Engineer: A phenylalanine juts from a helix of this Flavobacterium glycosyltransferase, with acidic side chains around it.

The target sequence is: MVNFFAGIPFSTEDIEGISKLSFARIATVNNEYIFNYHTDINFRDTLKDAVFVCDGRIPFLFSKNVLKKYVVNITGIDLIKFVYGSGQFKSVLFIGDTDEANFEIVDYFNKAGFRASGWNPFIGDLGALKLNDDFFKYDAVFVALGCKKQEKFIDYFKNDMQKNGVQLVAGIGGAYSIFLNKKTLPSFVYNAGLGSIWRLFQEFKLFRIIRLFDSLKAFRYYFK

The starting minibinder is: MTPEQQEAFRRMLRRKKRREGRTAEGAARFRAALRRQIAQMESPDSPVVFNPDRVAVLREVLA

The two are predicted to dock like this:
Amino acid sequence: MVNFFAGIPFSTEDIEGISKLSFARIATVNNEYIFNYHTDINFRDTLKDAVFVCDGRIPFLFSKNVLKKYVVNITGIDLIKFVYGSGQFKSVLFIGDTDEANFEIVDYFNKAGFRASGWNPFIGDLGALKLNDDFFKYDAVFVALGCKKQEKFIDYFKNDMQKNGVQLVAGIGGAYSIFLNKKTLPSFVYNAGLGSIWRLFQEFKLFRIIRLFDSLKAFRYYFK
Amino acid sequence: MTPEQQEAFRRMLRRKKRREGRTAEGAARFRAALRRQIAQMESPDSPVVFNPDRVAVLREVLA
């Protein structure tokens, strides 16, 4: 069941409903995705089989409250939490993010009894990667390579993933660091109680500026 | 893994070893994390080709 928002067929089913598919390719759509979906035919063509979920408070609230179109709101963190806590998954492959975030999330899952592995490929020619037939033998795969790159990766390998029994695959950007609550303050700032000021500087940094521009670029497409 | 990827991963792990090793408890937790990842990658359920270069770096840092 879908509702169209921004010209995209968003799921209205919750994460439990989506996870009933034998192979759930989930696209977590934020404003950058909406912009790219409408402006880049090659990006859009990689998403033909994806289940779209809304990953962003502004587009979700706009669709629900202004356009009166309910779409499911599921973030990359929600997907990681679901895989960790649902009992449906016993093995997970974590691709991308920083080497440290990747190492840490793999350890976090392994401590809980998962068979968890990490891999951080160089961005390059996907056809040059010579992977074993059973390389993707995991119940879930997360891909944190950034918008477009992660979708291209998933599209290229989706048949191998499905053949190997992957039940859920999602491109989630840099969600491992956020899930791990990696916003560790410098020791001085934390000990002095300046954590609020430190978070304010982080919010002003690149990600906040990028989100503002992405929102402005994507807003025109909300009405499609 | 390419040699560049191995070197980046090694550098990250050595930096983490120094940070965690400032206390005996941190050093123990870091060593345990390395051992857990090696054990998972060497298990019969893991693809051997995927893991050998990464395991070699983990063992190097553990030593």

How do they meet?

Analyst: The binder's first two helices close around the target's Phe103, and a loop reaches toward Phe135. Residues numbered up to 63 here are the binder's, and higher numbers are the target's. All the structures and outcomes are computed, not measured, so real binding may differ. Each mutant is compared with its parent, the best design so far.

Engineer: What about tyrosine in place of Gln5, methionine for Phe9, valine for Arg19 and phenylalanine for Leu58?

Analyst: Gln5 hydrogen-bonds to the Asn120 backbone and touches Phe122, Phe9 rests on Asp99, Arg19 pairs with Glu100, and Leu58 grazes Phe103. The mutant ranks far lower, with no reliable placement. Lost polar contacts may contribute, but no replacement can be singled out.

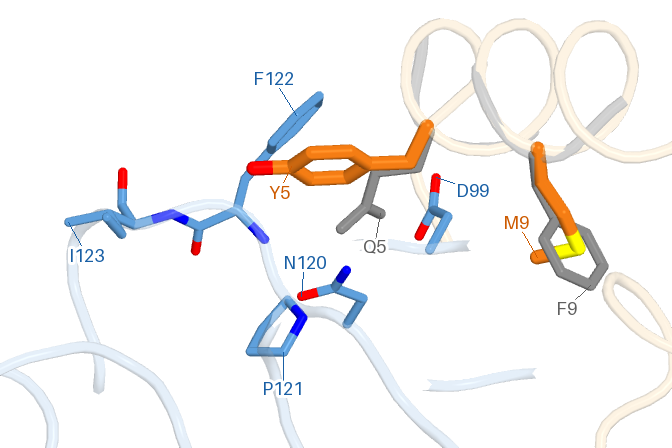
Tyrosine for Gln5 and methionine for Phe9, overlaid on the parent's pose near Asp99, Asn120 and Phe122, with old side chains gray, new ones orange and target residues blue. Throughout, dashed lines are the polar contacts of just the one model drawn; only those that persist from model to model count as bonds in the text.

Engineer: And proline in place of Phe9, arginine for Lys16, glutamate for Asp45 and serine for Phe50?

Analyst: Besides Phe9's contact with Asp99, Lys16 touches Phe103 and pairs with Glu100 and Glu104, Asp45 brushes Arg115, and Phe50 lies against Gly118 and Phe135. Predicted binding is much weaker, and the pose is uncertain. Proline could disrupt the first helix, while serine gives up aromatic packing.

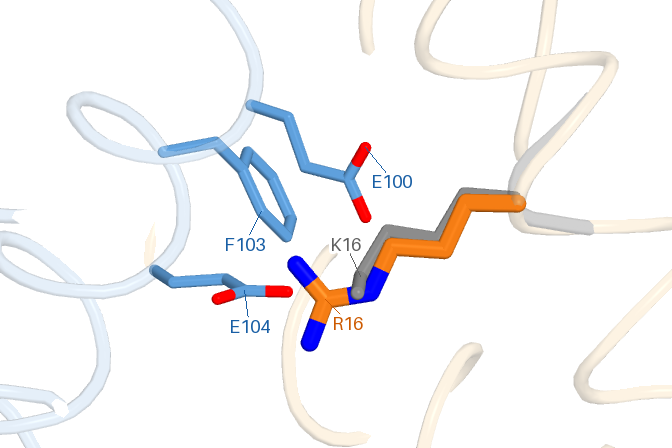
Arginine for Lys16, overlaid near Glu100, Phe103 and Glu104.

Engineer: Isoleucine in place of Val48?

Analyst: This loop valine has no lasting contact with the target. By the model, the mutant is far less likely to bind and finds no settled position. The contacts don't explain it.

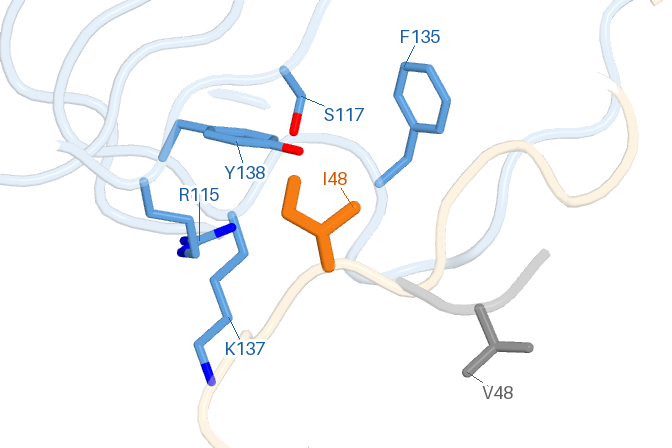
Isoleucine for Val48, overlaid near Ser117, Phe135 and Tyr138.

Engineer: Valine in place of Ala8, tyrosine for Arg19, leucine for Arg36 and glutamate for Gln37?

Analyst: Ala8 skims Asp99, Arg19 pairs with Glu100, and Arg36 pairs with Asp107 beside Lys111. Gln37 touches Phe103 and Val106 and hydrogen-bonds to the Phe103 backbone. The set is predicted to diminish binding sharply, leaving no dependable pose. Removing positive charges and adding a negative one probably suits this acidic helix poorly.

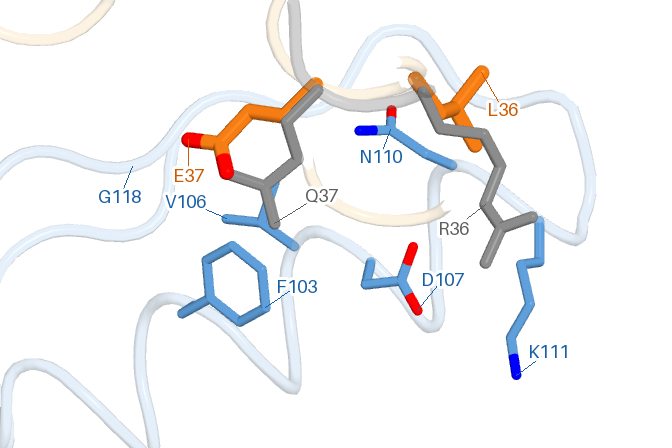
Glutamate for Gln37 and leucine for Arg36, overlaid near Phe103, Val106 and Asp107.

Engineer: Lysine in place of Leu34?

Analyst: Leu34, on the second helix, presses against Phe103. This mutant ranks much lower and cannot be placed with confidence. Burying a charge beside that ring is probably costly.

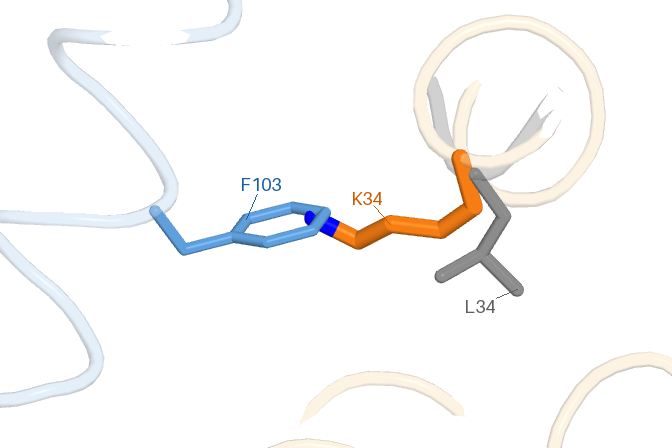
Lysine for Leu34, overlaid near Phe103.

Engineer: Lysine in place of Ala8, tyrosine for Met12, proline for Val49 and alanine for Leu62?

Analyst: Ala8 and Val49 only graze Asp99 and Asn132 respectively. Met12 covers Asp99, Glu100 and Phe103, while Leu62 has no regular contact. Predicted binding is stronger, so this becomes the parent.

The binder shifts. Lys8 and Tyr12 lie against Glu100, Tyr12 hydrogen-bonds to Glu104, Pro49 meets Trp119 and Phe135, and Phe9 gains Glu100 and Phe103. Gln5's hydrogen bond and the salt bridges to Glu100 disappear. The new packing may outweigh those losses, though the credit cannot be divided.

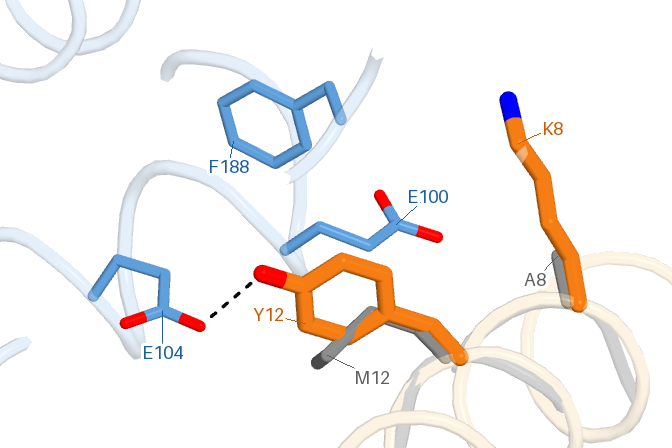
Tyrosine for Met12 and lysine for Ala8 near Glu100 and Glu104, with the old binder overlaid on the new pose.

Engineer: Phenylalanine in place of Gln37?

Analyst: Gln37 still touches Phe103 and Val106 and bonds to the Phe103 backbone. The mutant ranks far below its parent. The ring keeps the packing but cannot form that hydrogen bond, the likely cost, even though Arg54 gains one to Asn102.

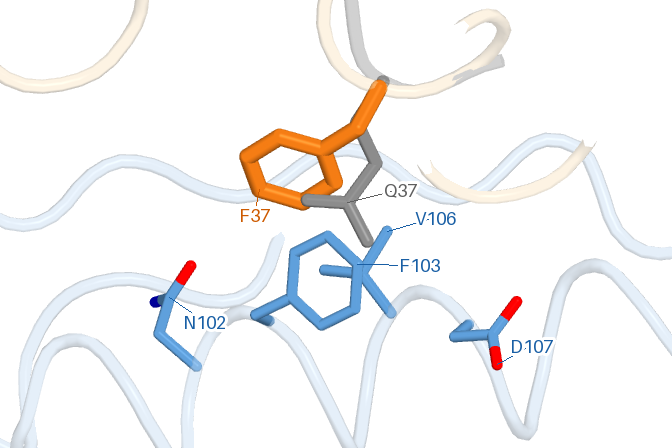
Phenylalanine for Gln37 beside Phe103 and Val106.

Engineer: Tyrosine in place of Arg36?

Analyst: In this parent, Arg36 leans on Asn110. Predicted binding is far weaker, with no trustworthy pose. That modest contact hardly explains the drop, though a rigid ring may fit worse than a flexible, charged chain.

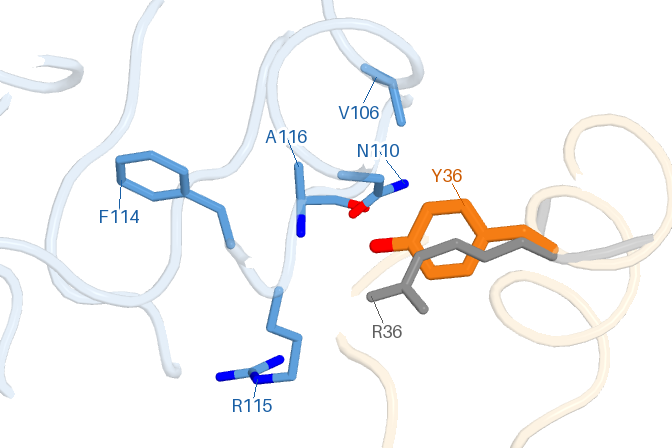
Tyrosine for Arg36, overlaid near Val106 and Asn110.

Engineer: Tryptophan in place of Arg36, with alanine for Pro49?

Analyst: Arg36 meets Asn110, and Pro49 sits against Trp119 and Phe135. The model makes this mutant much less likely to bind and leaves its position unresolved. Another ring at 36 may be enough, but alanine could also loosen the loop.

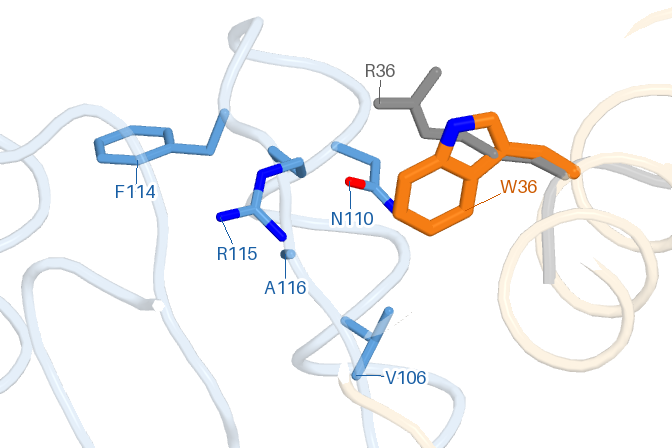
Tryptophan for Arg36, overlaid near Asn110 and Arg115.

Engineer: Isoleucine in place of Val48, with alanine for Val57?

Analyst: Val48 now hovers at the edge of Ser117, Gly118, Phe135 and Tyr138, while Val57 makes no steady contact. The pair is predicted to boost binding and is carried forward. Ile48 packs against Ser117, Trp119 and Phe135, and Tyr12 gains Phe103.

Isoleucine alone fared badly in the starting design. The shifted pose may let its extra carbon reach the aromatic patch, although Ala57 could also contribute.

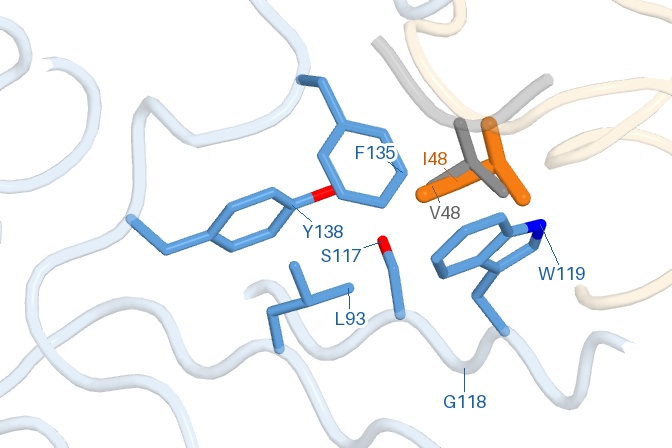
Isoleucine for Val48 beside Ser117, Trp119 and Phe135.

Engineer: Glutamine in place of Met41?

Analyst: Met41, on the second helix, has no persistent target contact. The mutant ranks higher and becomes the parent. Glutamine makes no such contact either, so the interface offers no explanation.

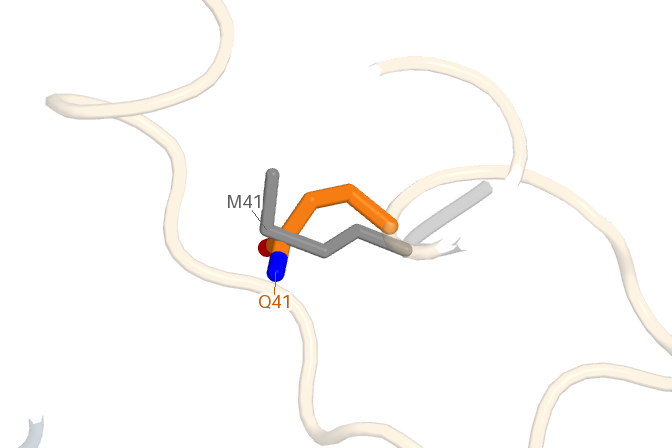
Glutamine for Met41, with the old binder overlaid on the new pose and no target residue close enough to draw.

Engineer: Asparagine in place of Lys16?

Analyst: Lys16 lies along Phe103 and forms a salt bridge with Glu104. Predicted binding becomes much weaker, and no clear pose emerges. Short, neutral asparagine presumably supplies neither the reach nor the charge.

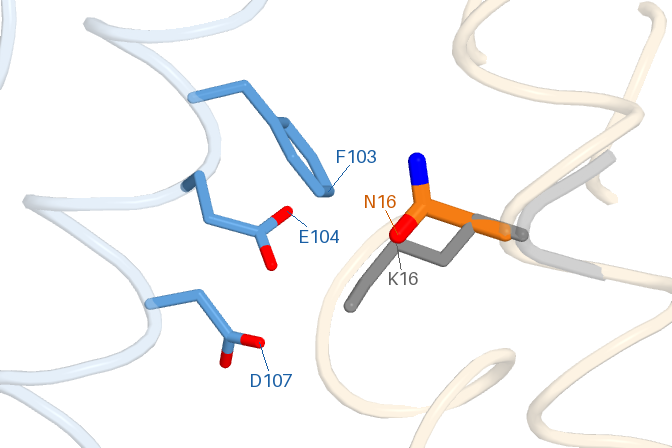
Asparagine for Lys16, overlaid near Phe103 and Glu104.

Engineer: Phenylalanine in place of Lys8, leucine for Phe9, and tyrosines for Lys16 and Phe50?

Analyst: Lys8 touches Glu100, Phe9 spans Asp99, Glu100 and Phe103, and Lys16 bridges Phe103 and Glu104. Phe50 now lacks steady contact. This combination ranks lower.

Phe8 adds Arg199, Tyr16 hydrogen-bonds to Asp107, and Arg29 pairs with Asp107, while Tyr50 stays uninvolved. But the Glu104 salt bridge goes, and both Leu9 and Tyr12 lose Phe103, which may matter more.

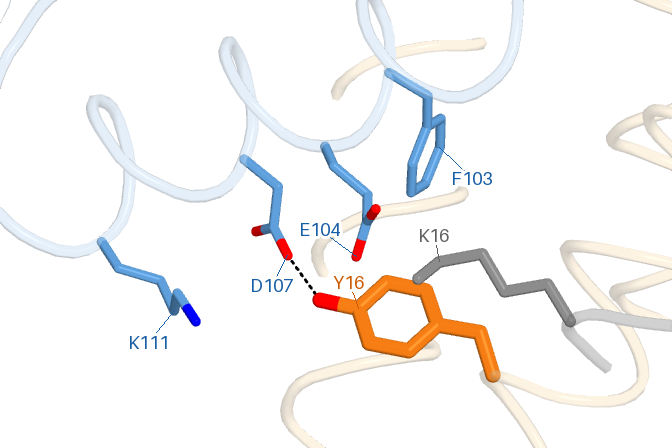
Tyrosine for Lys16 beside Phe103, Glu104 and Asp107.

Engineer: Tyrosine in place of Ile48, and tryptophan for Arg54?

Analyst: Ile48 nestles against Ser117, Trp119 and Phe135, and Arg54, on the third helix, pairs with Asp99. These replacements are predicted to diminish binding greatly. Tyr48 hydrogen-bonds to Ser117 and the Gly118 backbone but loses Trp119. Trp54 touches Asp99 and Phe103 without a salt bridge, and Tyr12 leaves Phe103. The new contacts apparently fail to compensate.

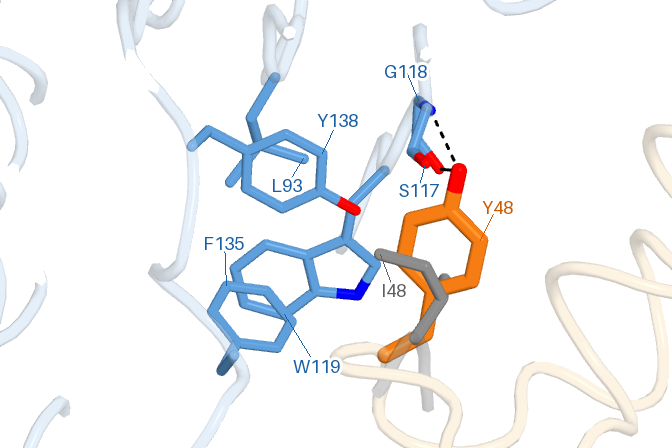
Tyrosine for Ile48 beside Ser117, Gly118, Trp119 and Phe135.

Engineer: Methionine in place of Gln37?

Analyst: Gln37 combines packing on Phe103 and Val106 with its hydrogen bond to the backbone. By the model, the mutant is less likely to bind. Methionine keeps the packing and adds Asp107 but, like phenylalanine, loses the bond. That shared loss suggests the amide matters.

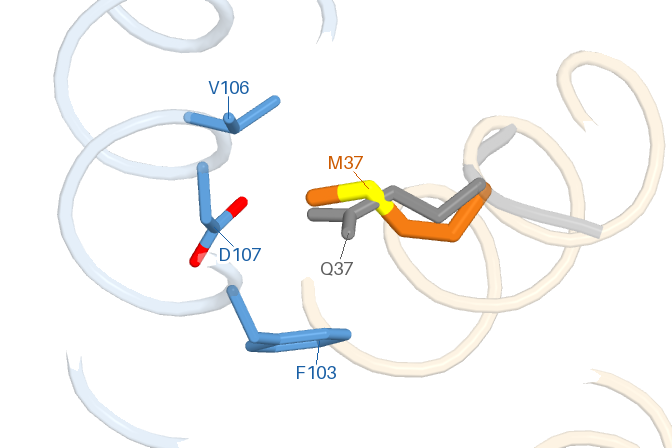
Methionine for Gln37 beside Phe103, Val106 and Asp107.

Engineer: Leucine in place of Phe9, and valine for Pro49?

Analyst: Phe9 covers Asp99, Glu100 and Phe103, while Pro49 contacts Trp119 and Phe135. The mutant ranks much lower. Leu9 again misses Phe103, as do Tyr12 and Leu58, and Val49 trades its aromatic partners for Leu131. Poorer packing at both patches is the likely reason.

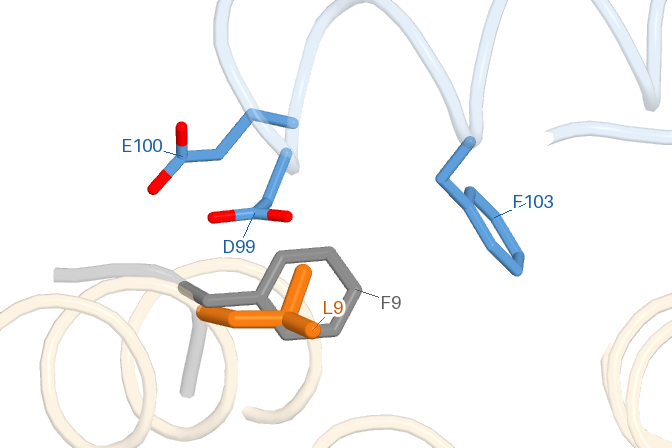
Leucine for Phe9 beside Asp99, Glu100 and Phe103.

Engineer: Arginine in place of Pro47, and phenylalanine for Arg54?

Analyst: Pro47 rests on Asn132, Asp134 and Phe135, and Arg54 pairs with Asp99. Predicted binding is weaker. Arg47 gains a salt bridge and a backbone hydrogen bond with Asp134, but approaches the positive Arg115. Phe54 scarcely reaches Asp99 and Phe103, while Ile48 loses Phe135 and Tyr12 loses Phe103. Repulsion, looser packing and the lost Asp99 pairing could each contribute.

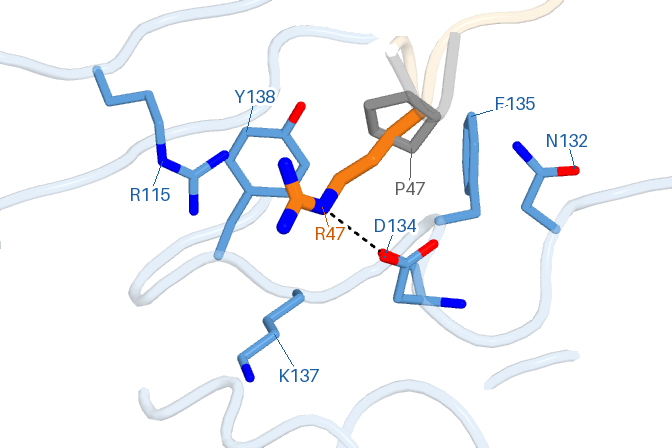
Arginine for Pro47 beside Arg115, Asp134 and Phe135.

Engineer: Which design comes out best overall?

Analyst: The one carrying Lys8, Tyr12, Gln41, Ile48, Pro49, Ala57 and Ala62. It ranks far above the start, with a confidently predicted interface.

Its sequence is: MTPEQQEKFRRYLRRKKRREGRTAEGAARFRAALRRQIAQQESPDSPIPFNPDRVAALREVAA

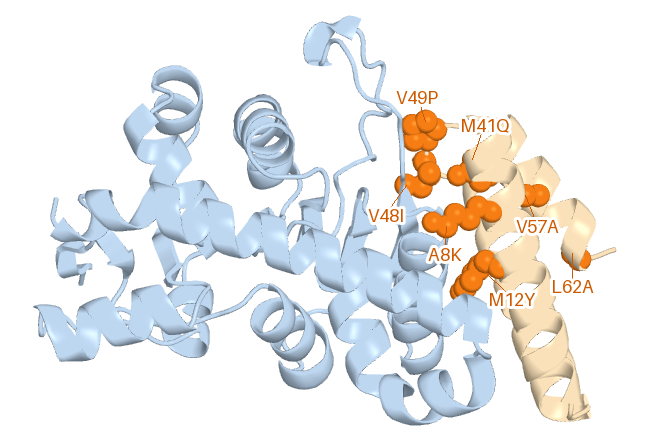
The whole final complex, with the target pale blue, the binder pale orange and side chains that differ from the start as orange spheres.

Engineer: So what does this target want from a binder?

Analyst: The predictions favor enclosing Phe103 with aromatic Phe9, Tyr12 and Phe30 and aliphatic Leu13, Leu34 and Leu58. Beside that cluster, they favor an amide at 37 that bonds to the target's backbone. The acidic rim suits long, positive side chains, with Lys16 at Glu104 and Arg54 at Asp99, plus Tyr12's hydrogen bond to Glu104. The patch around Trp119 and Phe135 suits the compact, nonpolar loop of Pro47, Ile48 and Pro49.

They argue against a charge at 34, a short neutral residue at 16, a ring at 36 and a purely hydrophobic residue at 37. Leucine at 9 and rings at 54 also look unfavorable, though those appear only alongside other replacements.